Redesigning a minibinder against Csm2

The target is the CRISPR system Cms protein Csm2 from Bacillota.

Target sequence: MGYDARNNRSWGNGGQGRRQGYTTEAEPQIEISLAKHYCNKGQMLLPNGTADVYAGKFRNITNHQLRKILDQIKNFKSQSGKENFEKVRSQLFFLLPMAAYNAGRDRNLKPLYDFLHRHINEKSICEKQDLDVLDELFTSIIAYHAYNKVKG

Starting binder: MSELERELKQALNALKIRMTGLQAVIKELKEENSSSKTTEKDYQKLKDEYDEIAEMEKEEIKRQNQ

Predicted complex (target, then binder):
């Protein structure tokens, strides 16, 4: 009976459907710019907000692994400019196949792939402001993640 | 306490938690002999915001006591 565990359709319901480090039930992608999606900074950044929740989902991912992703986000953000934004965005999209590959080799990385898949697409990353939001969110995830390790 | 004071206290608490987390990241980077410069910049942004909101909280407490 129980709760909807029939194919682990949400990542919060567990990675039981992940036979090879990926899920066939990917979380819904965010289909509006991240700046609009995360207009409520309190909901994003306060305790029990979006960043804190993802930090909990990443509990089995090392700080080093998370920082590698953040460094890439910051690098893409620094390369962005009006004339080359679409090129930077296309390069940012290569994080997805790399994250999928890493999650196939280490199932602990599946929540990170799911996060990136949900947040990075042509509709969510429309301009540099969306990269700023991605940077702020991921930096905050890392902050809560590291805090949880020190207090835990 | 006023609604505004309560919101300011929540924001300060969240900033303190995130600053503590970033300090742990900075410590780990230094132990690896890796640059912590980018994370220190992120930390300083949070500290500046913390100081600004802390001043707002002090002014609100003063207003309530008048």
């Amino acid at each position: 009976m129980g709760y909807d565990a029939r194919n682990n359709r949400s990542w919060g319901n567990g990675g039981q459907g992940r036979r090879q480090g990926y899920t066939t039930e990917a979380e819904p992608q965010i289909e509006i710019s991240l700046a609009k999606h995360y207009c409520n900074k309190g909901q994003m950044l306060l305790p029990n907000g979006t960043a804190d929740v993802y930090a909990g989902k990443f509990r089995n991912i090392t700080n080093h692994q998370l920082r590698k992703i953040l460094d890439q986000i910051k690098n893409f953000k620094s390369q962005s400019g009006k004339e080359n934004f679409e090129k930077v965005r296309s390069q940012l999209f290569f994080l997805l196949p790399m994250a999928a590959y890493n999650a196939g080799r280490d199932r602990n990385l599946k929540p990170l792939y799911d996060f990136l898949h949900r947040h990075i697409n042509e509709k969510s990353i429309c301009e540099k402001q969306d990269l700023d939001v991605l940077d702020e969110l991921f930096t905050s995830i890392i902050a809560y993640h590291a805090y949880n390790k020190v207090k835990g | 306490m006023s609604e505004l004071e309560r919101e300011l206290k929540q924001a300060l608490n969240a900033l303190k938690i995130r600053m503590t987390g970033l300090q742990a990241v900075i410590k780990e980077l230094k132990e690896e002999n890796s640059s912590s410069k980018t994370t220190e910049k992120d930390y300083q942004k949070l500290k500046d915001e913390y100081d600004e909101i802390a001043e707002m909280e002090k002014e609100e407490i003063k207003r309530q006591n008048q």

All structures and effects here come from comparing computer-predicted interfaces, not from measurement.

Round 1. The swaps are p.Lys16Arg/p.Arg18Met/p.Met56Glu. Of these binder residues, only Arg18 holds the target, lying against Leu45, Ala143 and Tyr144 and hydrogen-bonding to Ser140. If the swaps are made, the binder is predicted to bind far worse. No reliable pose emerges to explain why, and the starting design stays.

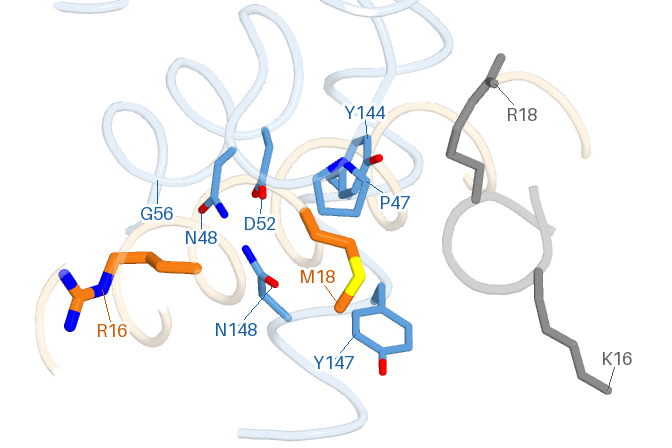
Swaps p.Lys16Arg/p.Arg18Met overlaid on the starting pose near target Tyr144 and Tyr147, with old side chains gray, new ones orange and target residues blue. In every panel, a dashed line is a polar contact in that particular model; only those that persist from model to model count as bonds in the text.

Round 2. In p.Ala14Ile/p.Arg18Ala/p.Leu22Tyr/p.Asp42Leu, three more contact residues join Arg18. Ala14 touches target Leu46 and Pro47, Leu22 touches Thr139 and Ala143, and Asp42 meets Thr139 and salt-bridges to Lys74. The modelled variant badly underperforms the starting design and has no dependable placement. Lost packing at 18 and lost charge at 42 are plausible causes.

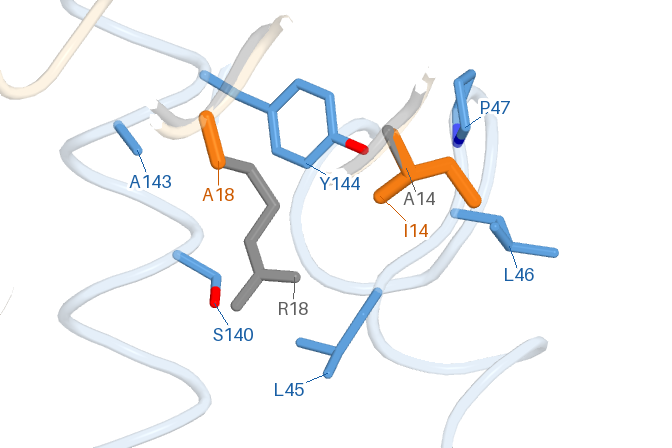
Swaps p.Ala14Ile/p.Arg18Ala overlaid on the starting pose beside target Leu46, Pro47 and Tyr144.

Round 3. Next comes p.Ala11Leu/p.Asn13Pro/p.Arg18Asp. Binder Ala11 and Asn13 only graze target Leu46 and Pro47, respectively. The variant is expected to associate much less readily, and its position is uncertain. Proline may disrupt the first helix, and aspartate probably suits the largely nonpolar patch around 18 poorly.

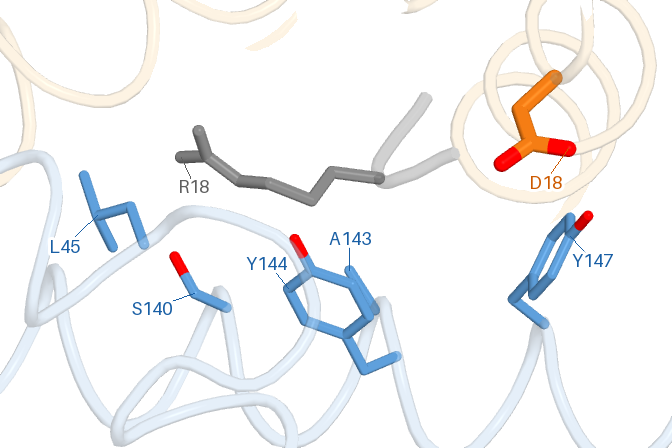
Swap p.Arg18Asp overlaid on the starting pose beside target Leu45, Ser140 and Tyr144.

Round 4. With p.Arg18Tyr/p.Leu22Ile/p.Asp42Glu, the binder residues meeting target Ala143, Thr139 and Lys74 change again. When these swaps are introduced, predicted binding is greatly weakened, with no convincing pose. Charge at 42 and hydrophobicity at 22 are preserved, so side-chain shape may matter at any of the three sites.

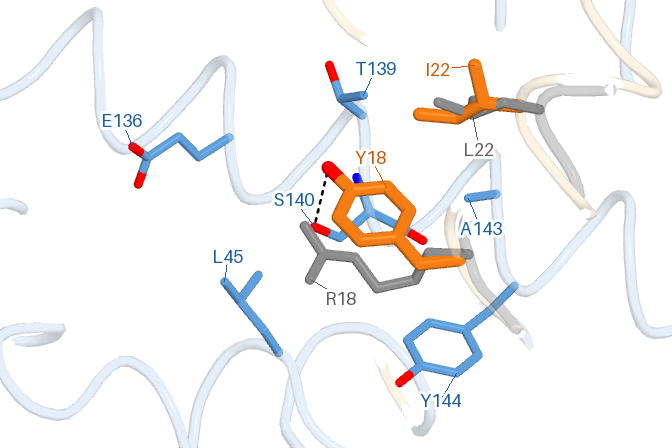
Swaps p.Arg18Tyr/p.Leu22Ile with target Thr139, Ala143 and Tyr144.

Round 5. The pair p.Glu28His/p.Leu29Tyr alters the first helix where Glu28 brushes target Asn63 and Arg67, and Leu29 rests on Arg67. If it is made, the binder is predicted to bind far worse, without a settled position. Losing an acid and adding two rings may not suit this positively charged spot.

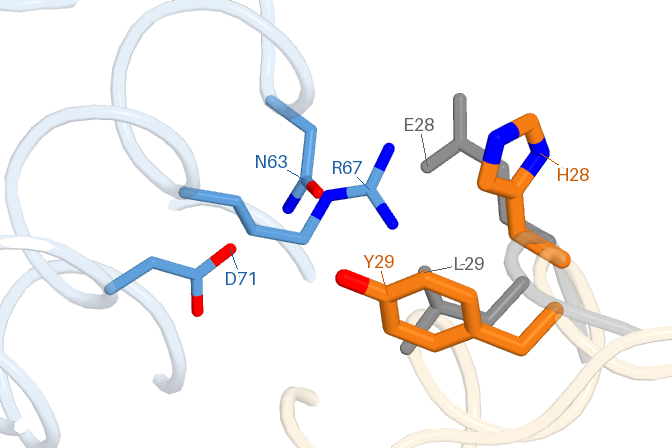
Swaps p.Glu28His/p.Leu29Tyr overlaid on the starting pose near target Asn63 and Arg67.

Round 6. The set p.Gln10His/p.Ala14Gly/p.Arg18Met/p.Val25Ile revisits positions 14 and 18. Beforehand, Gln10 skims target Leu46, and Val25 lightly touches Asn63, Arg67, Ile142 and Ala146. The variant is predicted to outbind the starting design and becomes the best design so far. His10 lies against Leu46 and Pro47, while Gly14 keeps only faint contact. Met18 covers Ser140, Ala143 and Tyr144, and Ile25 reaches Ile142 and Ala146. Fuller nonpolar packing may outweigh the lost hydrogen bond, though Met18 did not suffice in round 1.

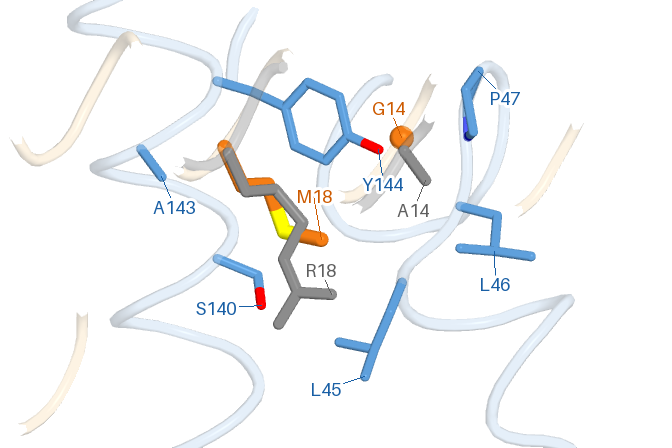
Swaps p.Ala14Gly/p.Arg18Met with target Leu46, Pro47, Ala143 and Tyr144.

Round 7. The swaps p.His10Gln/p.Met18Ala replace the binder's ring at target Leu46 and Pro47 and its long side chain at Ser140, Ala143 and Tyr144. The variant is expected to associate far less readily than the best design so far, and cannot be placed reliably. Alanine is probably too short to cover the patch at 18.

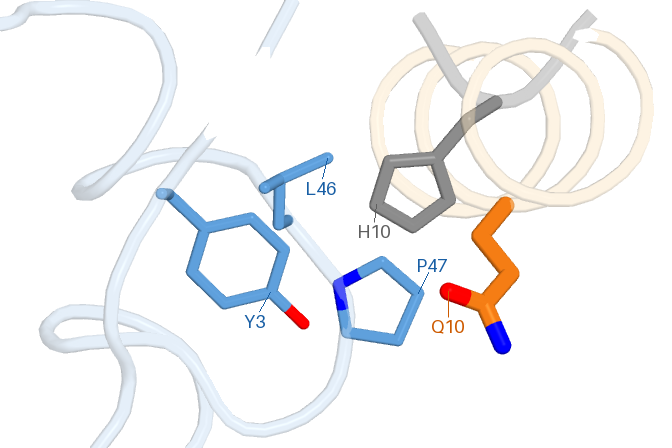
Swap p.His10Gln with target Tyr3, Leu46 and Pro47.

Round 8. In p.His10Gln/p.Gly14Ala, the same histidine changes along with Gly14, which just brushes target Pro47 and Tyr144. When both are introduced, predicted binding is improved, and the variant is carried forward. Gln10 only grazes Leu46, but Ala14 sits against it, and binder Glu49 gains a salt bridge to target Lys41. Alanine likely also steadies the helix better than glycine. Only Met18 and Ile25 now differ from the start, so together they account for the gain over it.

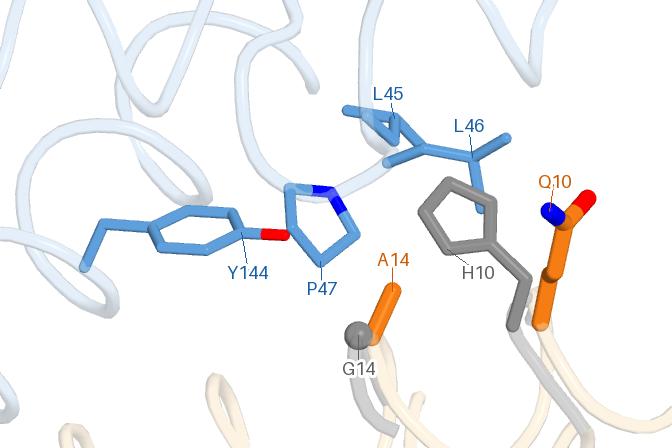
Swaps p.His10Gln/p.Gly14Ala with target Leu46, Pro47 and Tyr144.

Round 9. Before p.Glu28Arg/p.Asp42Tyr, Glu28 hydrogen-bonds to target Asn63, and Asp42 pairs with Lys74 and touches Thr139, although acidic Asp135 is close. If these swaps are made, the binder is predicted to bind far worse, with no trustworthy pose. Removing two acids from a face that meets target Arg67 and Lys74 may be the cause.

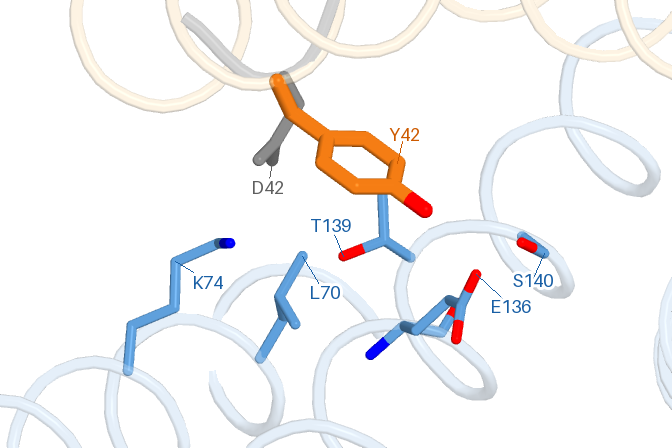
Swap p.Asp42Tyr overlaid on the earlier pose near target Leu70, Lys74 and Thr139.

Round 10. The swaps p.Ala14Val/p.Met18Lys/p.Glu28Lys/p.Glu32Tyr run along the first helix. In order, the old residues meet target Leu46, the Tyr144 patch, Asn63 and, lightly, Arg67. The modelled variant falls far short of the best design so far and finds no clear position. Its added positive charge may be repelled by Arg67, but no swap is isolated.

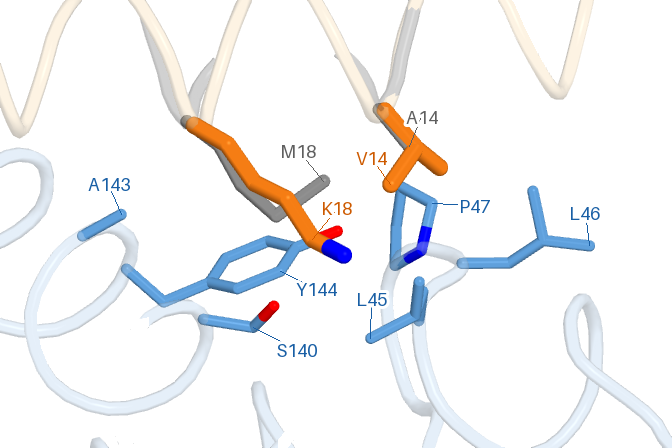
Swaps p.Ala14Val/p.Met18Lys overlaid on the earlier pose near target Leu46, Ala143 and Tyr144.

Round 11. The set p.Glu28Asp/p.Asp42Pro/p.Glu49Ala changes the binder's acidic partners for target Asn63, Lys74 and Lys41. The variant is expected to associate much less readily, and its pose is unreliable. Neither salt bridge can form, and proline probably distorts the second helix.

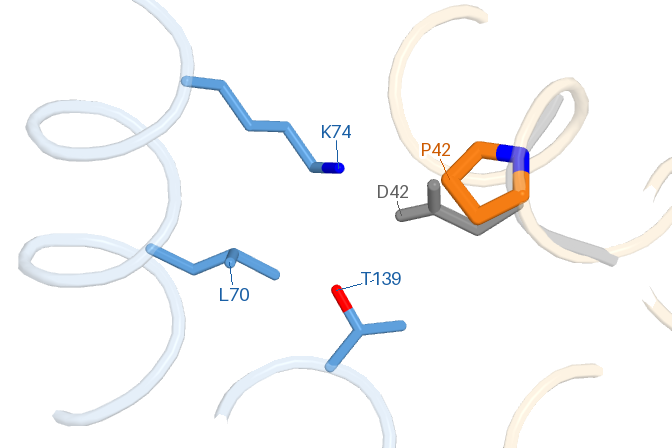
Swap p.Asp42Pro overlaid on the earlier pose beside target Leu70, Lys74 and Thr139.

Round 12. Going into p.Ile17Val/p.Ile25Val/p.Glu32Ile/p.Glu49Trp, Ile17 lies on target Tyr144 and Tyr147, Ile25 touches Ala146, Glu32 skims Arg67, and Glu49 pairs with Lys41. When the swaps are introduced, predicted binding is greatly weakened, and the binder shifts. Val17 keeps both tyrosines, but Val25 makes only glancing contacts and Ile32 no steady ones. Trp49 trades the salt bridge for contact with Leu45 and Glu136. Looser packing and the lost charge pair may both contribute.

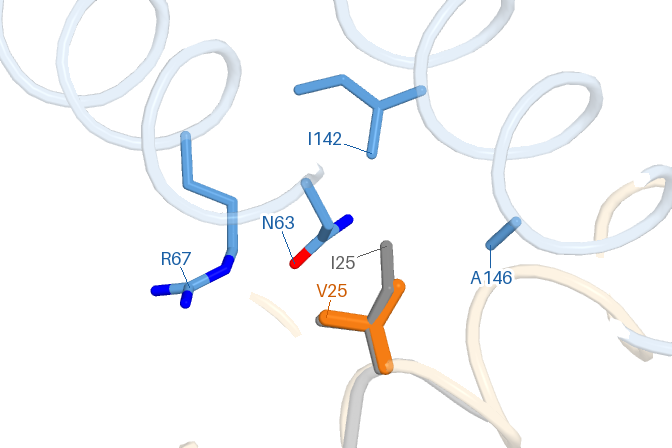
Swap p.Ile25Val with target Asn63, Arg67, Ile142 and Ala146.

Round 13. In p.Lys16Arg/p.Leu29Glu/p.Met56Glu, only Leu29 starts with a steady contact, to target Arg67. If these swaps are made, the binder is predicted to bind about equally well, and they are not kept. Glu29 still lies against Arg67 and adds a salt bridge, while Arg16 and Glu56 remain clear of the target. A new charge pair evidently does not guarantee a net gain.

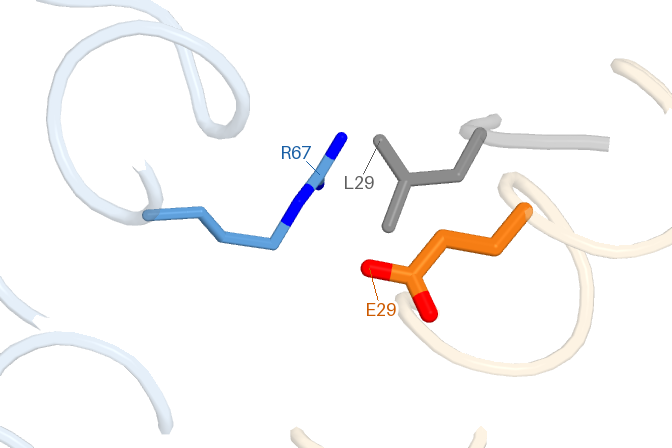
Swap p.Leu29Glu with target Arg67.

Round 14. The pair p.Met18Thr/p.Glu28Asn shortens the binder side chains at the target's Tyr144 patch and Asn63. The modelled variant underperforms the best design so far by a wide margin, with no firm placement. Threonine, like alanine, probably lacks the reach needed at 18, though the lost charge at 28 could also count.

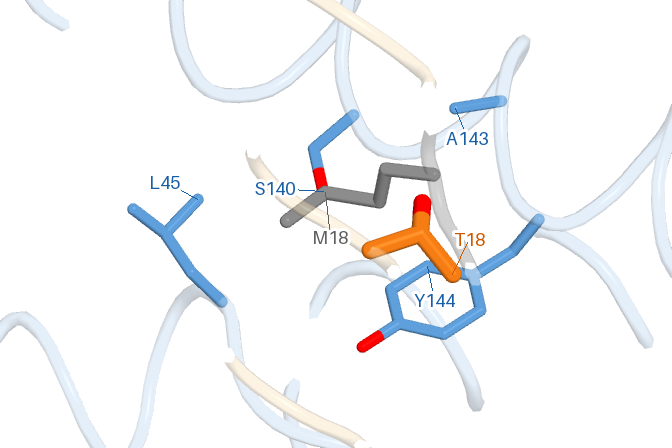
Swap p.Met18Thr with target Leu45, Ser140, Ala143 and Tyr144.

Round 15. Ahead of p.Asn13His/p.Thr38Val/p.Asp42Tyr/p.Glu49Asn, Asn13 grazes target Pro47, Thr38 and Asp42 both meet Lys74, and Glu49 pairs with Lys41. The variant is expected to associate far less readily, and no credible pose appears. As in round 11, losing both salt bridges from the second helix is a likely cause.

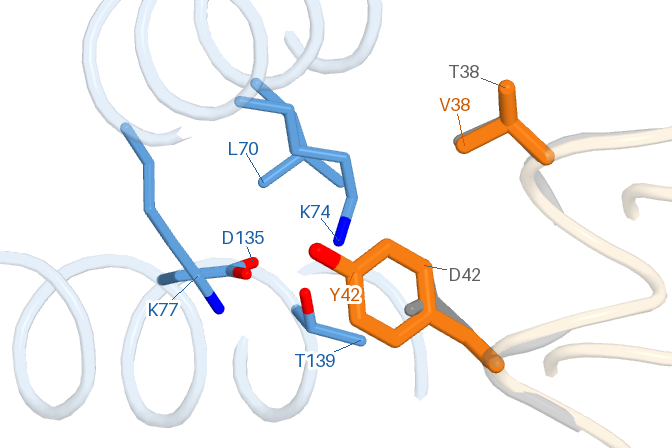
Swaps p.Thr38Val/p.Asp42Tyr overlaid on the earlier pose near target Lys74, Lys77 and Asp135.

Round 16. The swaps p.Leu29Asp/p.Lys41Arg/p.Met56Glu replace the leucine on target Arg67 and two binder residues without steady contacts. When they are introduced, predicted binding is improved, and they are kept. Asp29 salt-bridges to Arg67, which now also touches binder Ile25, while Arg41 and Glu56 stay off the interface. Being shorter than glutamate, aspartate may hold Arg67 closer to Ile25, although its effect is not isolated.

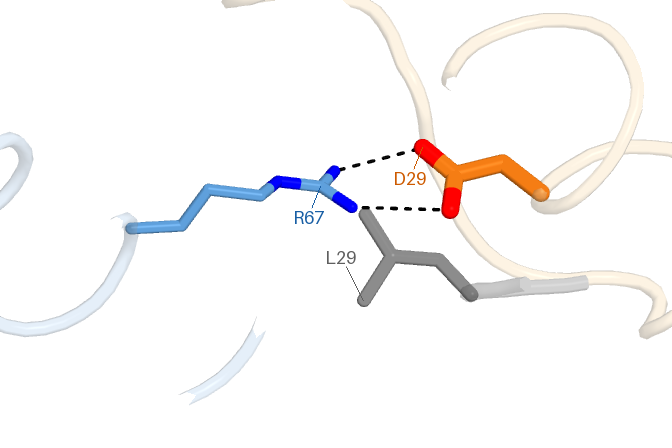
Swap p.Leu29Asp with target Arg67.

This variant, p.Arg18Met/p.Val25Ile/p.Leu29Asp/p.Lys41Arg/p.Met56Glu, is the best overall and is predicted to bind far better than the start.

Final binder: MSELERELKQALNALKIMMTGLQAIIKEDKEENSSSKTTERDYQKLKDEYDEIAEEEKEEIKRQNQ

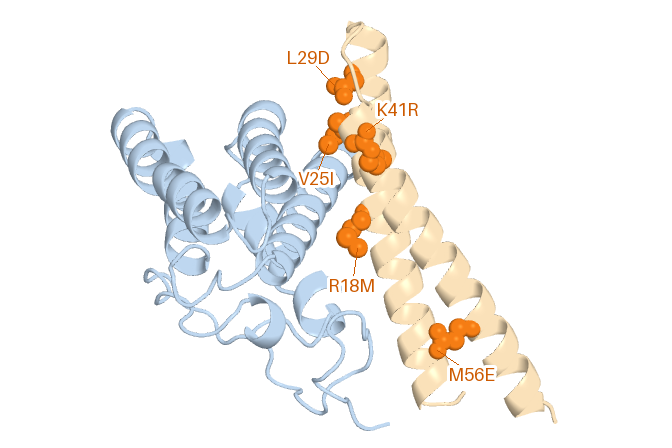
The final complex, with the target pale blue, the binder pale orange and side chains that differ from the start as orange spheres.

The predictions favor a nonpolar face on the binder's first helix: Ile17 on target Tyr144 and Tyr147, a long, flexible Met18 across Ser140, Ala143 and Tyr144, Leu22 on Ala143, and Ile25 against Arg67 and Ala146. A small Ala14 suits target Leu46, and in the final model it joins binder Ala11, Leu15, Glu49 and Ile53 around target Trp11. Acids are favored opposite the target's positive charges, with Asp29 at Arg67, Asp42 at Lys74 and Glu49 at Lys41.

The predictions argue against short side chains at 18, proline within the helices, and replacing Glu28, Asp42 or Glu49. Because the swaps always come in groups, these preferences remain inferences.